# Tuning a minibinder against an archaeal LSM protein

The target was an LSM domain-containing protein from Euryarchaeota. The site spanned several strands, their adjoining loops and a bit of helix, mixing charged and hydrophobic side chains.

Target sequence: MPAKRKYWDEFERNLGKLVEVHTFDGKVYRGFLSSYEEKHGNIYLERVKEKREIDGEERFEVVEGVGIAFRGHNVTRIIFLER

Starting 94-residue minibinder: SNAKGVKMGMLYLDDKGTVSVLVRDGDDRYLFEWDKDGNLTVYDMNKKKKVDKNYDIRVLELKPDSVIVRMPSGKIFLGVYDKKSDAVIVFLLN

Here is the predicted structure of the unmutated complex.
Amino acid sequence: MPAKRKYWDEFERNLGKLVEVHTFDGKVYRGFLSSYEEKHGNIYLERVKEKREIDGEERFEVVEGVGIAFRGHNVTRIIFLER
Amino acid sequence: SNAKGVKMGMLYLDDKGTVSVLVRDGDDRYLFEWDKDGNLTVYDMNKKKKVDKNYDIRVLELKPDSVIVRMPSGKIFLGVYDKKSDAVIVFLLN
Repeated sequence: MPAKRKYWDEFERNLGKLVEVHTFDGKVYRGFLSSYEEKHGNIYLERVKEKREIDGEERFEVVEGVGIAFRGHNVTRIIFLER
Repeated sequence: SNAKGVKMGMLYLDDKGTVSVLVRDGDDRYLFEWDKDGNLTVYDMNKKKKVDKNYDIRVLELKPDSVIVRMPSGKIFLGVYDKKSDAVIVFLLN
């Protein structure tokens, strides 16, 4: 399936790079794309920060833990921030 | 334990009734997959195959919203389901 292969090829090209992930609840995360898998669409980010509004400013704040595993169905948008 | 009977009711089920968590340990990538009955299957995502008994992977603790596993490397990971983000936050315990 050419279109689906092109989609995951972009993930492969961006391993180890900074990405932005949006989830269905409207949260926004940035982290380094450490792994992905096509079976369920899981995405694993490391060194993750969550976008928060602090004193009227948007800031990305460190999330504890070594990484976050996102479920594919919960991801509404992914932005590859490095080229 | 439930692979031995504890239902995984806190993690999101996909449309096929499974719960899955992707974890990286160094260069290794593992997909943990629980079915609706709580049976665990683990996939080595680099080799694209189910792990077998030669992979020294141990589930040390299974709770409704968390799991502790020991990887073949000896690292112990804690996965905690965060309902707010509908994601699993992964901690390294050792």

Nothing was measured at the bench: structures and outcomes alike were computed. Each step made several swaps in the baseline, the best binder so far, and they were carried forward only if the variant beat it.

## Step 1: R24E, R29A, L31I

Between R24E, R29A and L31I and the starting baseline, the predicted advantage went to the baseline. The swaps removed positive charge from binder strands 2 and 3 and reshaped a leucine. Neither design docked convincingly, so contacts could not explain the difference.

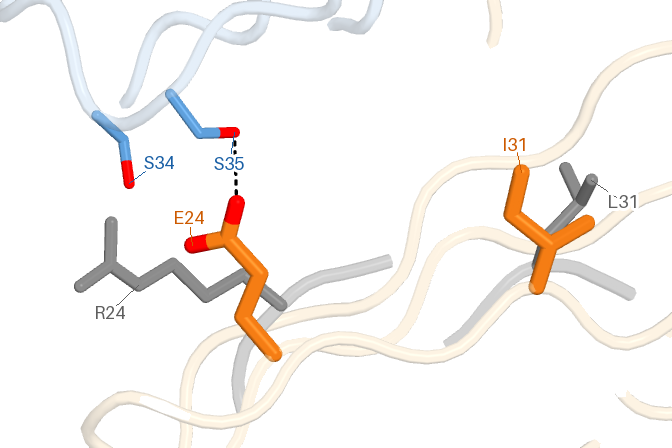
R24E and L31I near target Ser34 and Ser35, with the old binder overlaid on the new pose, old side chains gray, new ones orange and target residues blue. Each close-up shows one of several predicted models, with close polar atoms joined by dashes; the discussion ignores those that don't recur across predictions.

## Step 2: Y12L, D28K, M45L

With Y12L, D28K and M45L, the binder's predicted engagement was enhanced, and all three were kept. A defined pose emerged, with Leu12 on strand 1 against target Arg71 and loop residue Leu45 against target Glu37. Leucine plausibly suited the aliphatic stems of those charged residues. Binder Lys28 found no lasting partner.

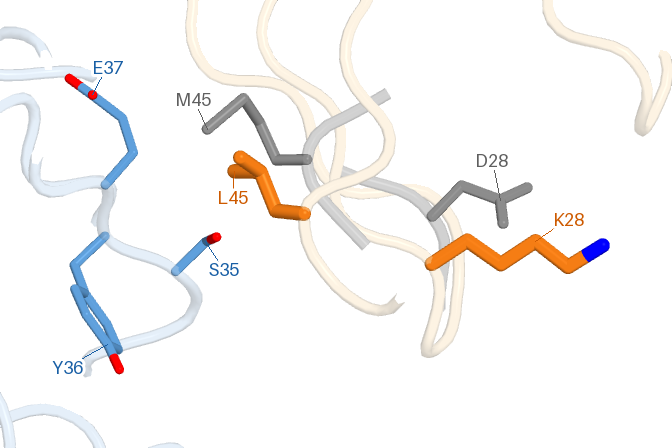
M45L and D28K, with target Ser35, Tyr36 and Glu37.

## Step 3: M8Q, R29E, F91W

The M8Q, R29E and F91W variant was predicted to bind less tightly than the baseline. Binder Glu29 added a hydrogen bond to target Ser35, Trp91 still lay on target Glu64 and Gly65, and binder Gln8 stayed unengaged. An extra carboxylate near an acidic surface may have hurt, though the contacts showed no clear cause.

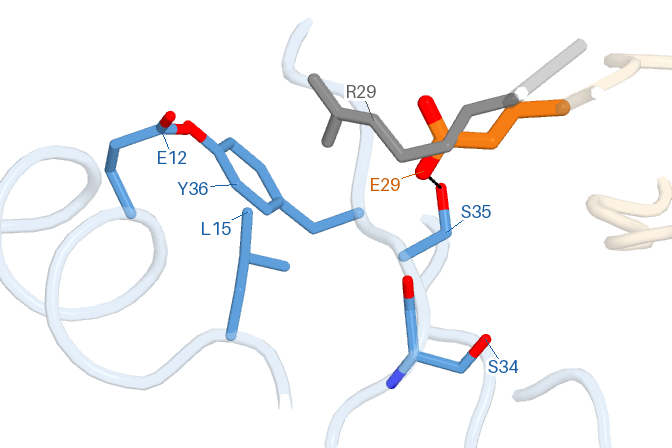
R29E, with target Glu12, Leu15 and Ser34 to Tyr36.

## Step 4: L11T, Y43F

Introducing L11T and Y43F raised predicted binding sharply, giving a new baseline. On strand 4, Phe43 packed against target Lys39, where tyrosine had made a hydrogen bond. Binder Thr11 touched nothing consistently, but its neighbors engaged: Gly9 made a backbone hydrogen bond to target Tyr44, and Met10 settled on target Asn42 and Tyr44. Either swap could have driven this.

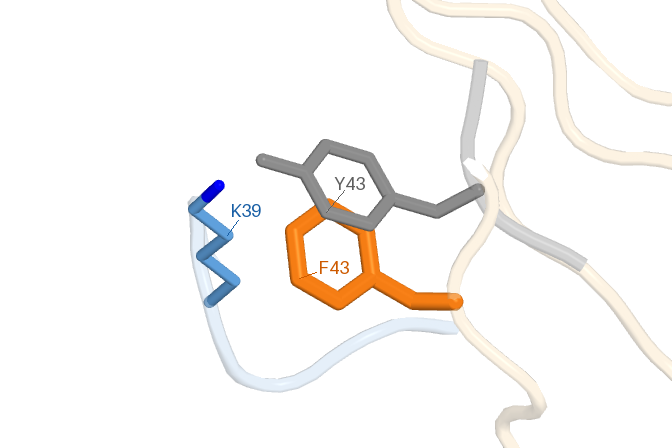
Y43F beside target Lys39.

## Step 5: P64K, A87T, I89R

When P64K, A87T and I89R went in, predicted affinity held about level, so the baseline stayed. On binder strand 9, Thr87 reached target Ile68 as well as Phe70, and Arg89 lay along target Val63 and Glu64. Binder Lys64 stayed clear. Losing the Gly9 bond to target Tyr44 may have offset the added packing.

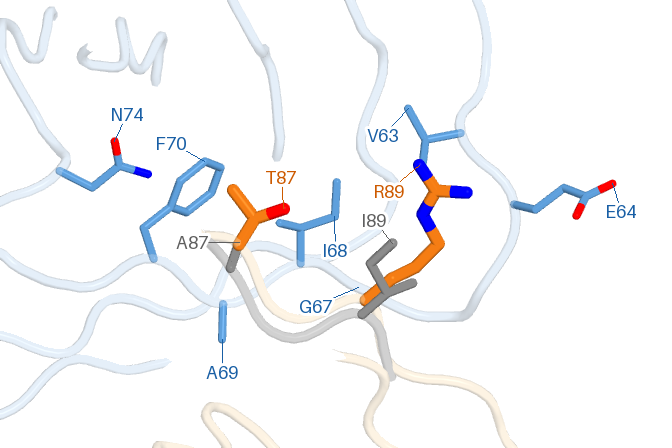
A87T and I89R, with target Val63, Glu64, Ile68 and Phe70.

## Step 6: N54L, A87T

The computed consequence of N54L and A87T was roughly preserved binding. Binder loop position 54 remained outside the interface. Thr87, larger than alanine, again reached target Ile68, and the neighboring Asp86 backbone bonded to target Asn74, but binder Gly9 again let go of target Tyr44.

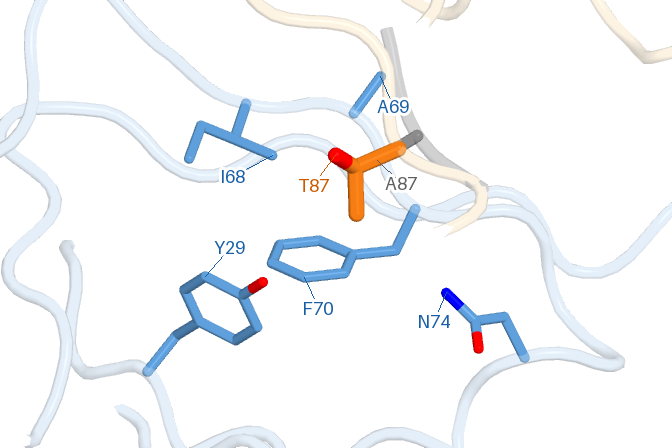
A87T, with target Ile68, Phe70 and Asn74.

## Step 7: S20Y, S73D, A87T

S20Y, S73D and A87T against the baseline came out as a predicted tie. On strand 2, Tyr20 rested on target His40, which serine had only grazed, while binder Leu12 lost that histidine, perhaps an even trade. Binder Asp73 was unengaged, and Thr87 behaved as before.

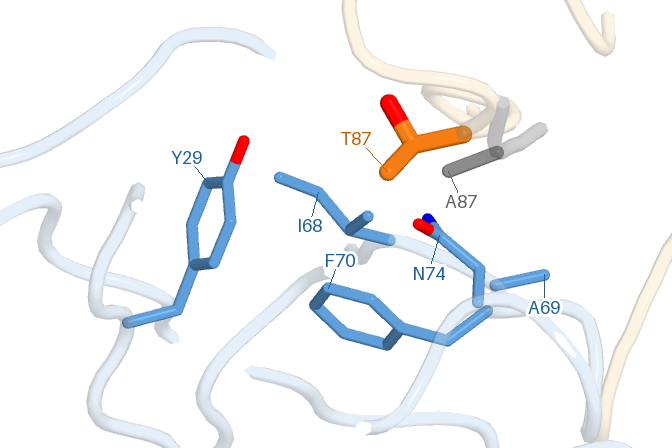
A87T among target Tyr29, Ile68, Ala69 and Phe70.

## Step 8: G9L, L13A, F91H

Once the binder took on G9L, L13A and F91H, its modelled engagement was impaired. Leu9 met target Asn42, but positions 9 and 13 lost their backbone hydrogen bonds to target Tyr44 and Arg71, suggesting a poorer fit for strand 1. His91 still covered target Glu64 and Gly65, with a more polar ring.

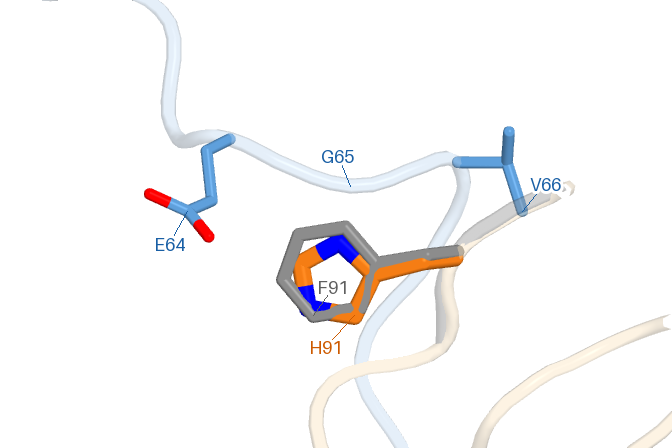
F91H, with target Glu64, Gly65 and Val66.

## Step 9: L12F, L31F, I89V

The complex carrying L12F, L31F and I89V was predicted to be looser than the baseline's. Leu12 had nestled among target His40, Asn42 and Arg71, whereas Phe12 held none of them, perhaps because its rigid ring fitted poorly. Binder Phe31 added target His40, and binder Val89 leaned on target Glu64, evidently without compensating.

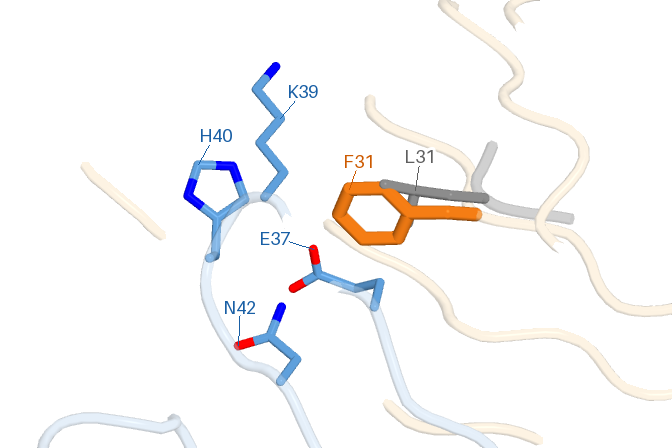
L31F, with target Glu37, Lys39, His40 and Asn42.

## Step 10: L22M, K48R

Introducing L22M and K48R left predicted binding essentially intact. The longer Met22 reached target Tyr36 besides Ser35 and Glu37. On strand 5, Arg48 gave up both lysine's salt bridge to target Glu38 and its repulsive proximity to target Arg5, changes that may have cancelled.

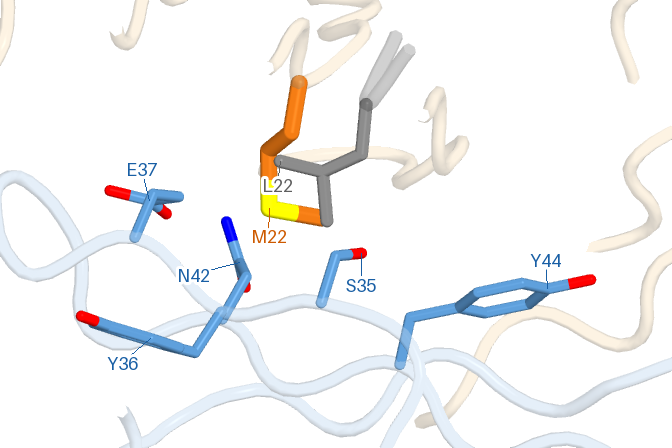
L22M, with target Ser35, Tyr36 and Glu37.

## Step 11: T11L, L62Q, I89R

When T11L, L62Q and I89R went in, predicted affinity rose, and this became the baseline. Arg89 lay against target Ile68, which isoleucine had only brushed. The restored Leu11 grazed target Ala69, and binder Gln62 stayed clear. Binder Gly9 switched its backbone bond from target Tyr44 to Ser35, while its neighbor Met10 added target Tyr36 and Glu37. Since I89R had also featured in a tie, this reseating of strand 1 may have mattered more.

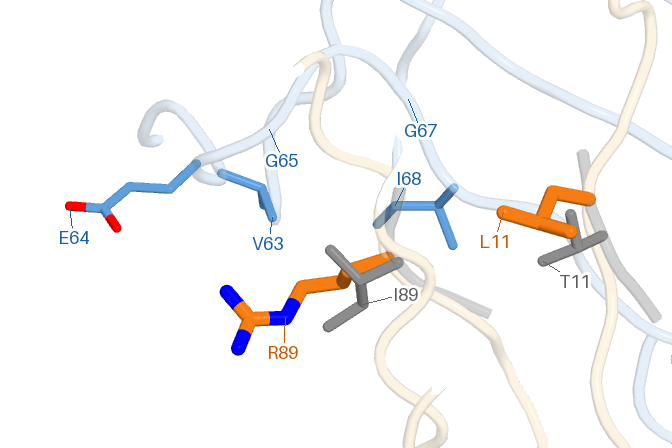
I89R and T11L, with target Val63 to Gly65, Gly67 and Ile68.

## Step 12: L22R, F43I, R89Q

The predicted consequence of L22R, F43I and R89Q was greatly weakened binding. Each removed packing: binder position 22 from target Glu37, 43 from target Lys39, and 89 from target Ile68. A new hydrogen bond from Gln89 to the target's Glu64 backbone was apparently a poor exchange.

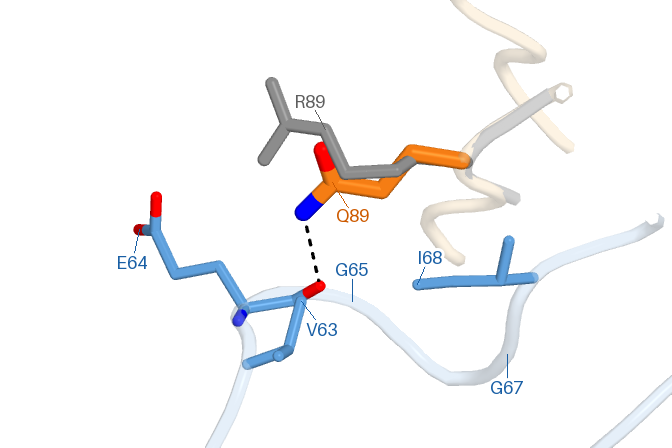
R89Q, with target Val63, Glu64 and Ile68.

## Step 13: L12Y, A87T

L12Y and A87T versus the baseline was a computed draw. Tyr12 left target Asn42 and spread over target Ala69, Phe70 and Arg71, so a ring could fit here after all. Thr87 again added target Ile68, but binder Met10 lost target Tyr36, Glu37 and Ile43, possibly erasing the gains.

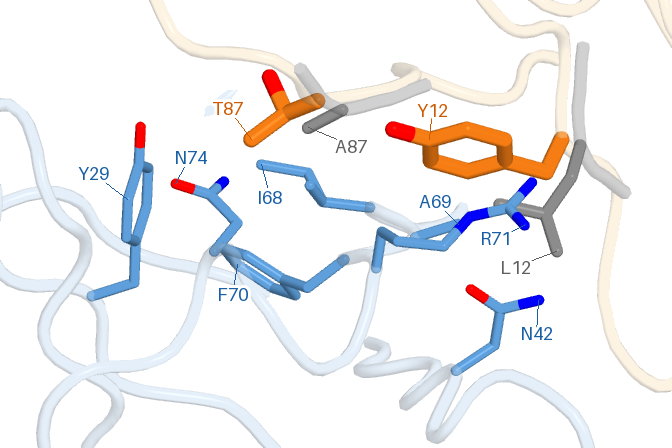
L12Y and A87T, with target Asn42 and Ile68 to Arg71.

## Step 14: G9L, M10N, R89Y

With G9L, M10N and R89Y, predicted engagement was severely impaired. Met10 had fitted among target Tyr36, Glu37, Asn42, Ile43, Tyr44 and Ala69; the shorter, polar asparagine retained only Tyr44. Binder Leu9 kept the bond to target Ser35, and binder Tyr89 still covered target Ile68, making the lost methionine the likeliest cause.

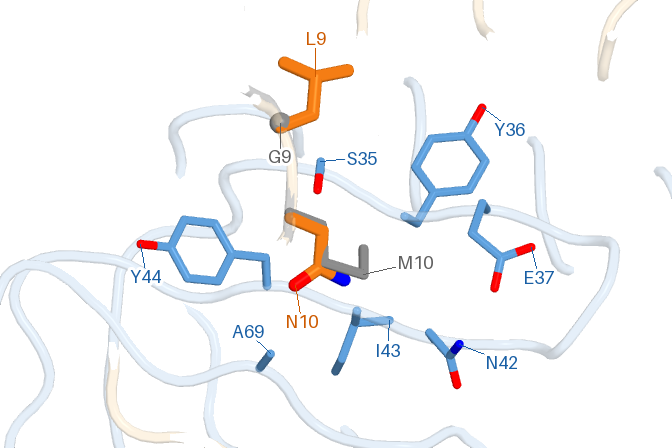
M10N and G9L, with target Ser35 to Glu37, Asn42 to Tyr44, and Ala69.

## Step 15: L45E, K84L, F91L

The L45E, K84L and F91L variant was modelled as binding far less tightly, and its pose shifted. Glu45 lost leucine's contact with target Glu37, plausibly through charge repulsion. Binder Leu91 kept target Glu64 but lost Gly65, while binder Leu84 only skimmed the surface.

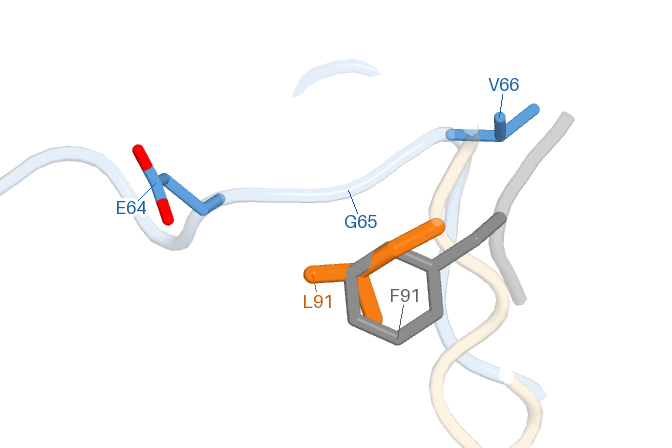
F91L beside target Glu64, Gly65 and Val66.

## Step 16: M8F, F91L, L92Y

Introducing M8F, F91L and L92Y lowered predicted binding steeply. Binder Leu91 again covered less than phenylalanine, keeping only target Gly65, although Tyr92 beside it packed against target Val66. Binder Phe8 made only glancing contact, and its bulk may have unseated its neighbors: Gly9 lost target Ser35, and Met10 lost target Tyr36 and Glu37.

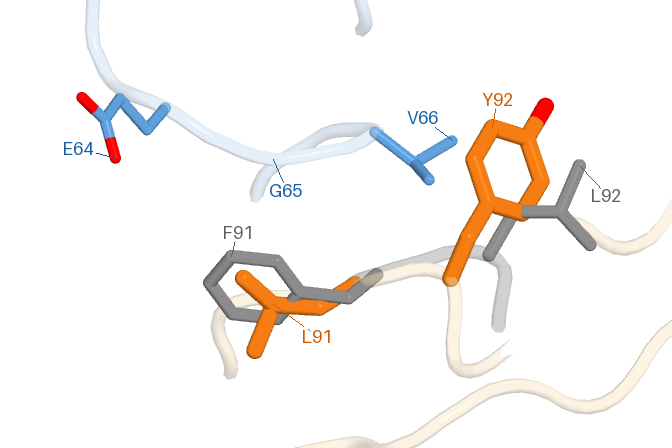
F91L and L92Y, with target Glu64, Gly65 and Val66.

## Step 17: D15K, F43A

When D15K and F43A went in, expected affinity roughly held. In a binder loop, Lys15 lost a faint contact with target Arg71. Ala43 scarcely reached target Lys39, but binder Glu33 formed a salt bridge with that lysine, perhaps compensating. The ring thus looked dispensable, so its loss alone was unlikely to explain step 12.

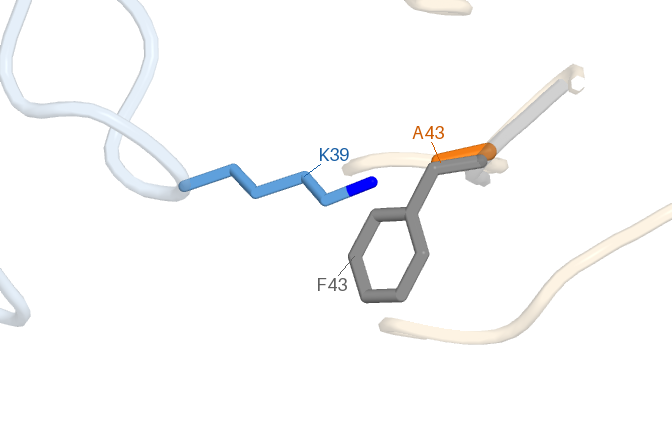
F43A beside target Lys39.

## Step 18: D14V, L45K

The modelled consequence of D14V and L45K was weakened binding. Binder Val14 still grazed target Arg71, and Lys45 lay on target Glu37 without forming a salt bridge. Binder Arg29 moved its own bridge from target Glu38 to Glu12. Position 45 may have preferred hydrophobicity to complementary charge.

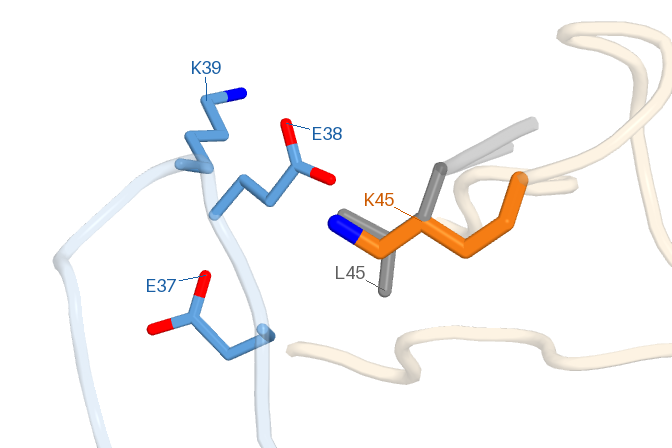
L45K, with target Glu37, Glu38 and Lys39.

## Step 19: L31A, V88I, V90L

Against L31A, V88I and V90L, the baseline had a large predicted advantage. Binder Ile88 and Leu90 kept their backbone pairing, but Leu90 no longer packed against target Val66. Binder Ala31 lost light contacts with target Glu37, Lys39 and His40. Strand 1 also shed contacts, suggesting that the size changes disturbed the wider fit.

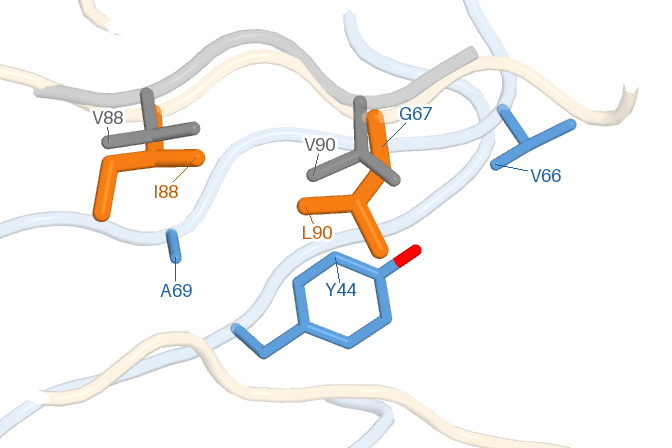
V90L and V88I, with target Tyr44, Val66, Gly67 and Ala69.

## The final design and what the target wants

The best design came from step 11 and was predicted to bind far better than the start, with a confidently modelled interface. It carried Y12L, D28K, Y43F, M45L, L62Q and I89R.

Final sequence: SNAKGVKMGMLLLDDKGTVSVLVRDGDKRYLFEWDKDGNLTVFDLNKKKKVDKNYDIRVLEQKPDSVIVRMPSGKIFLGVYDKKSDAVRVFLLN

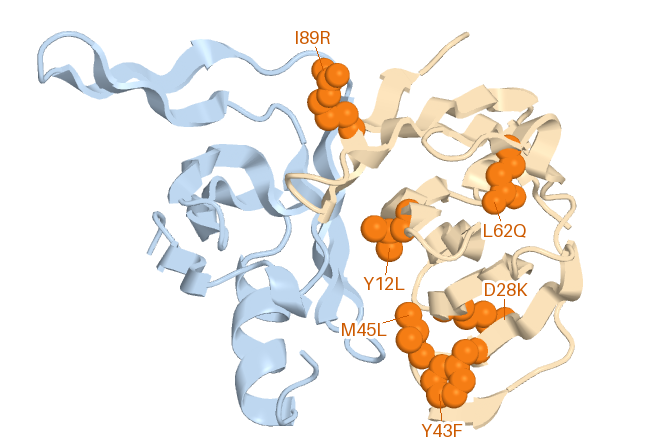
The final complex, target pale blue and binder pale orange, with side chains that differ from the start as orange spheres.

The predictions favored a binder anchored by strands 9 and 1, though grouped swaps left each residue's role an inference. Strand 9 paired backbone to backbone, Val88 with target Ala69 and Val90 with target Val66 and Gly67. Compact valines were favored there, with phenylalanine at 91 over target Glu64 and Gly65. Binder Asp86, never varied, supplied a salt bridge to target Arg71. On strand 1, the favored arrangement was glycine at 9, a long hydrophobic methionine at 10, and leucine or tyrosine at 12.

Around target Glu37, the predictions favored leucines at binder positions 22, 31 and 45, with binder Arg29 facing target Glu38. Binder position 43 tolerated alanine, and 87 tolerated threonine. They argued against charges at 22 or 45, an acid at 29, a short polar residue at 10, extra bulk at 88 and 90, and replacing the phenylalanine at 91.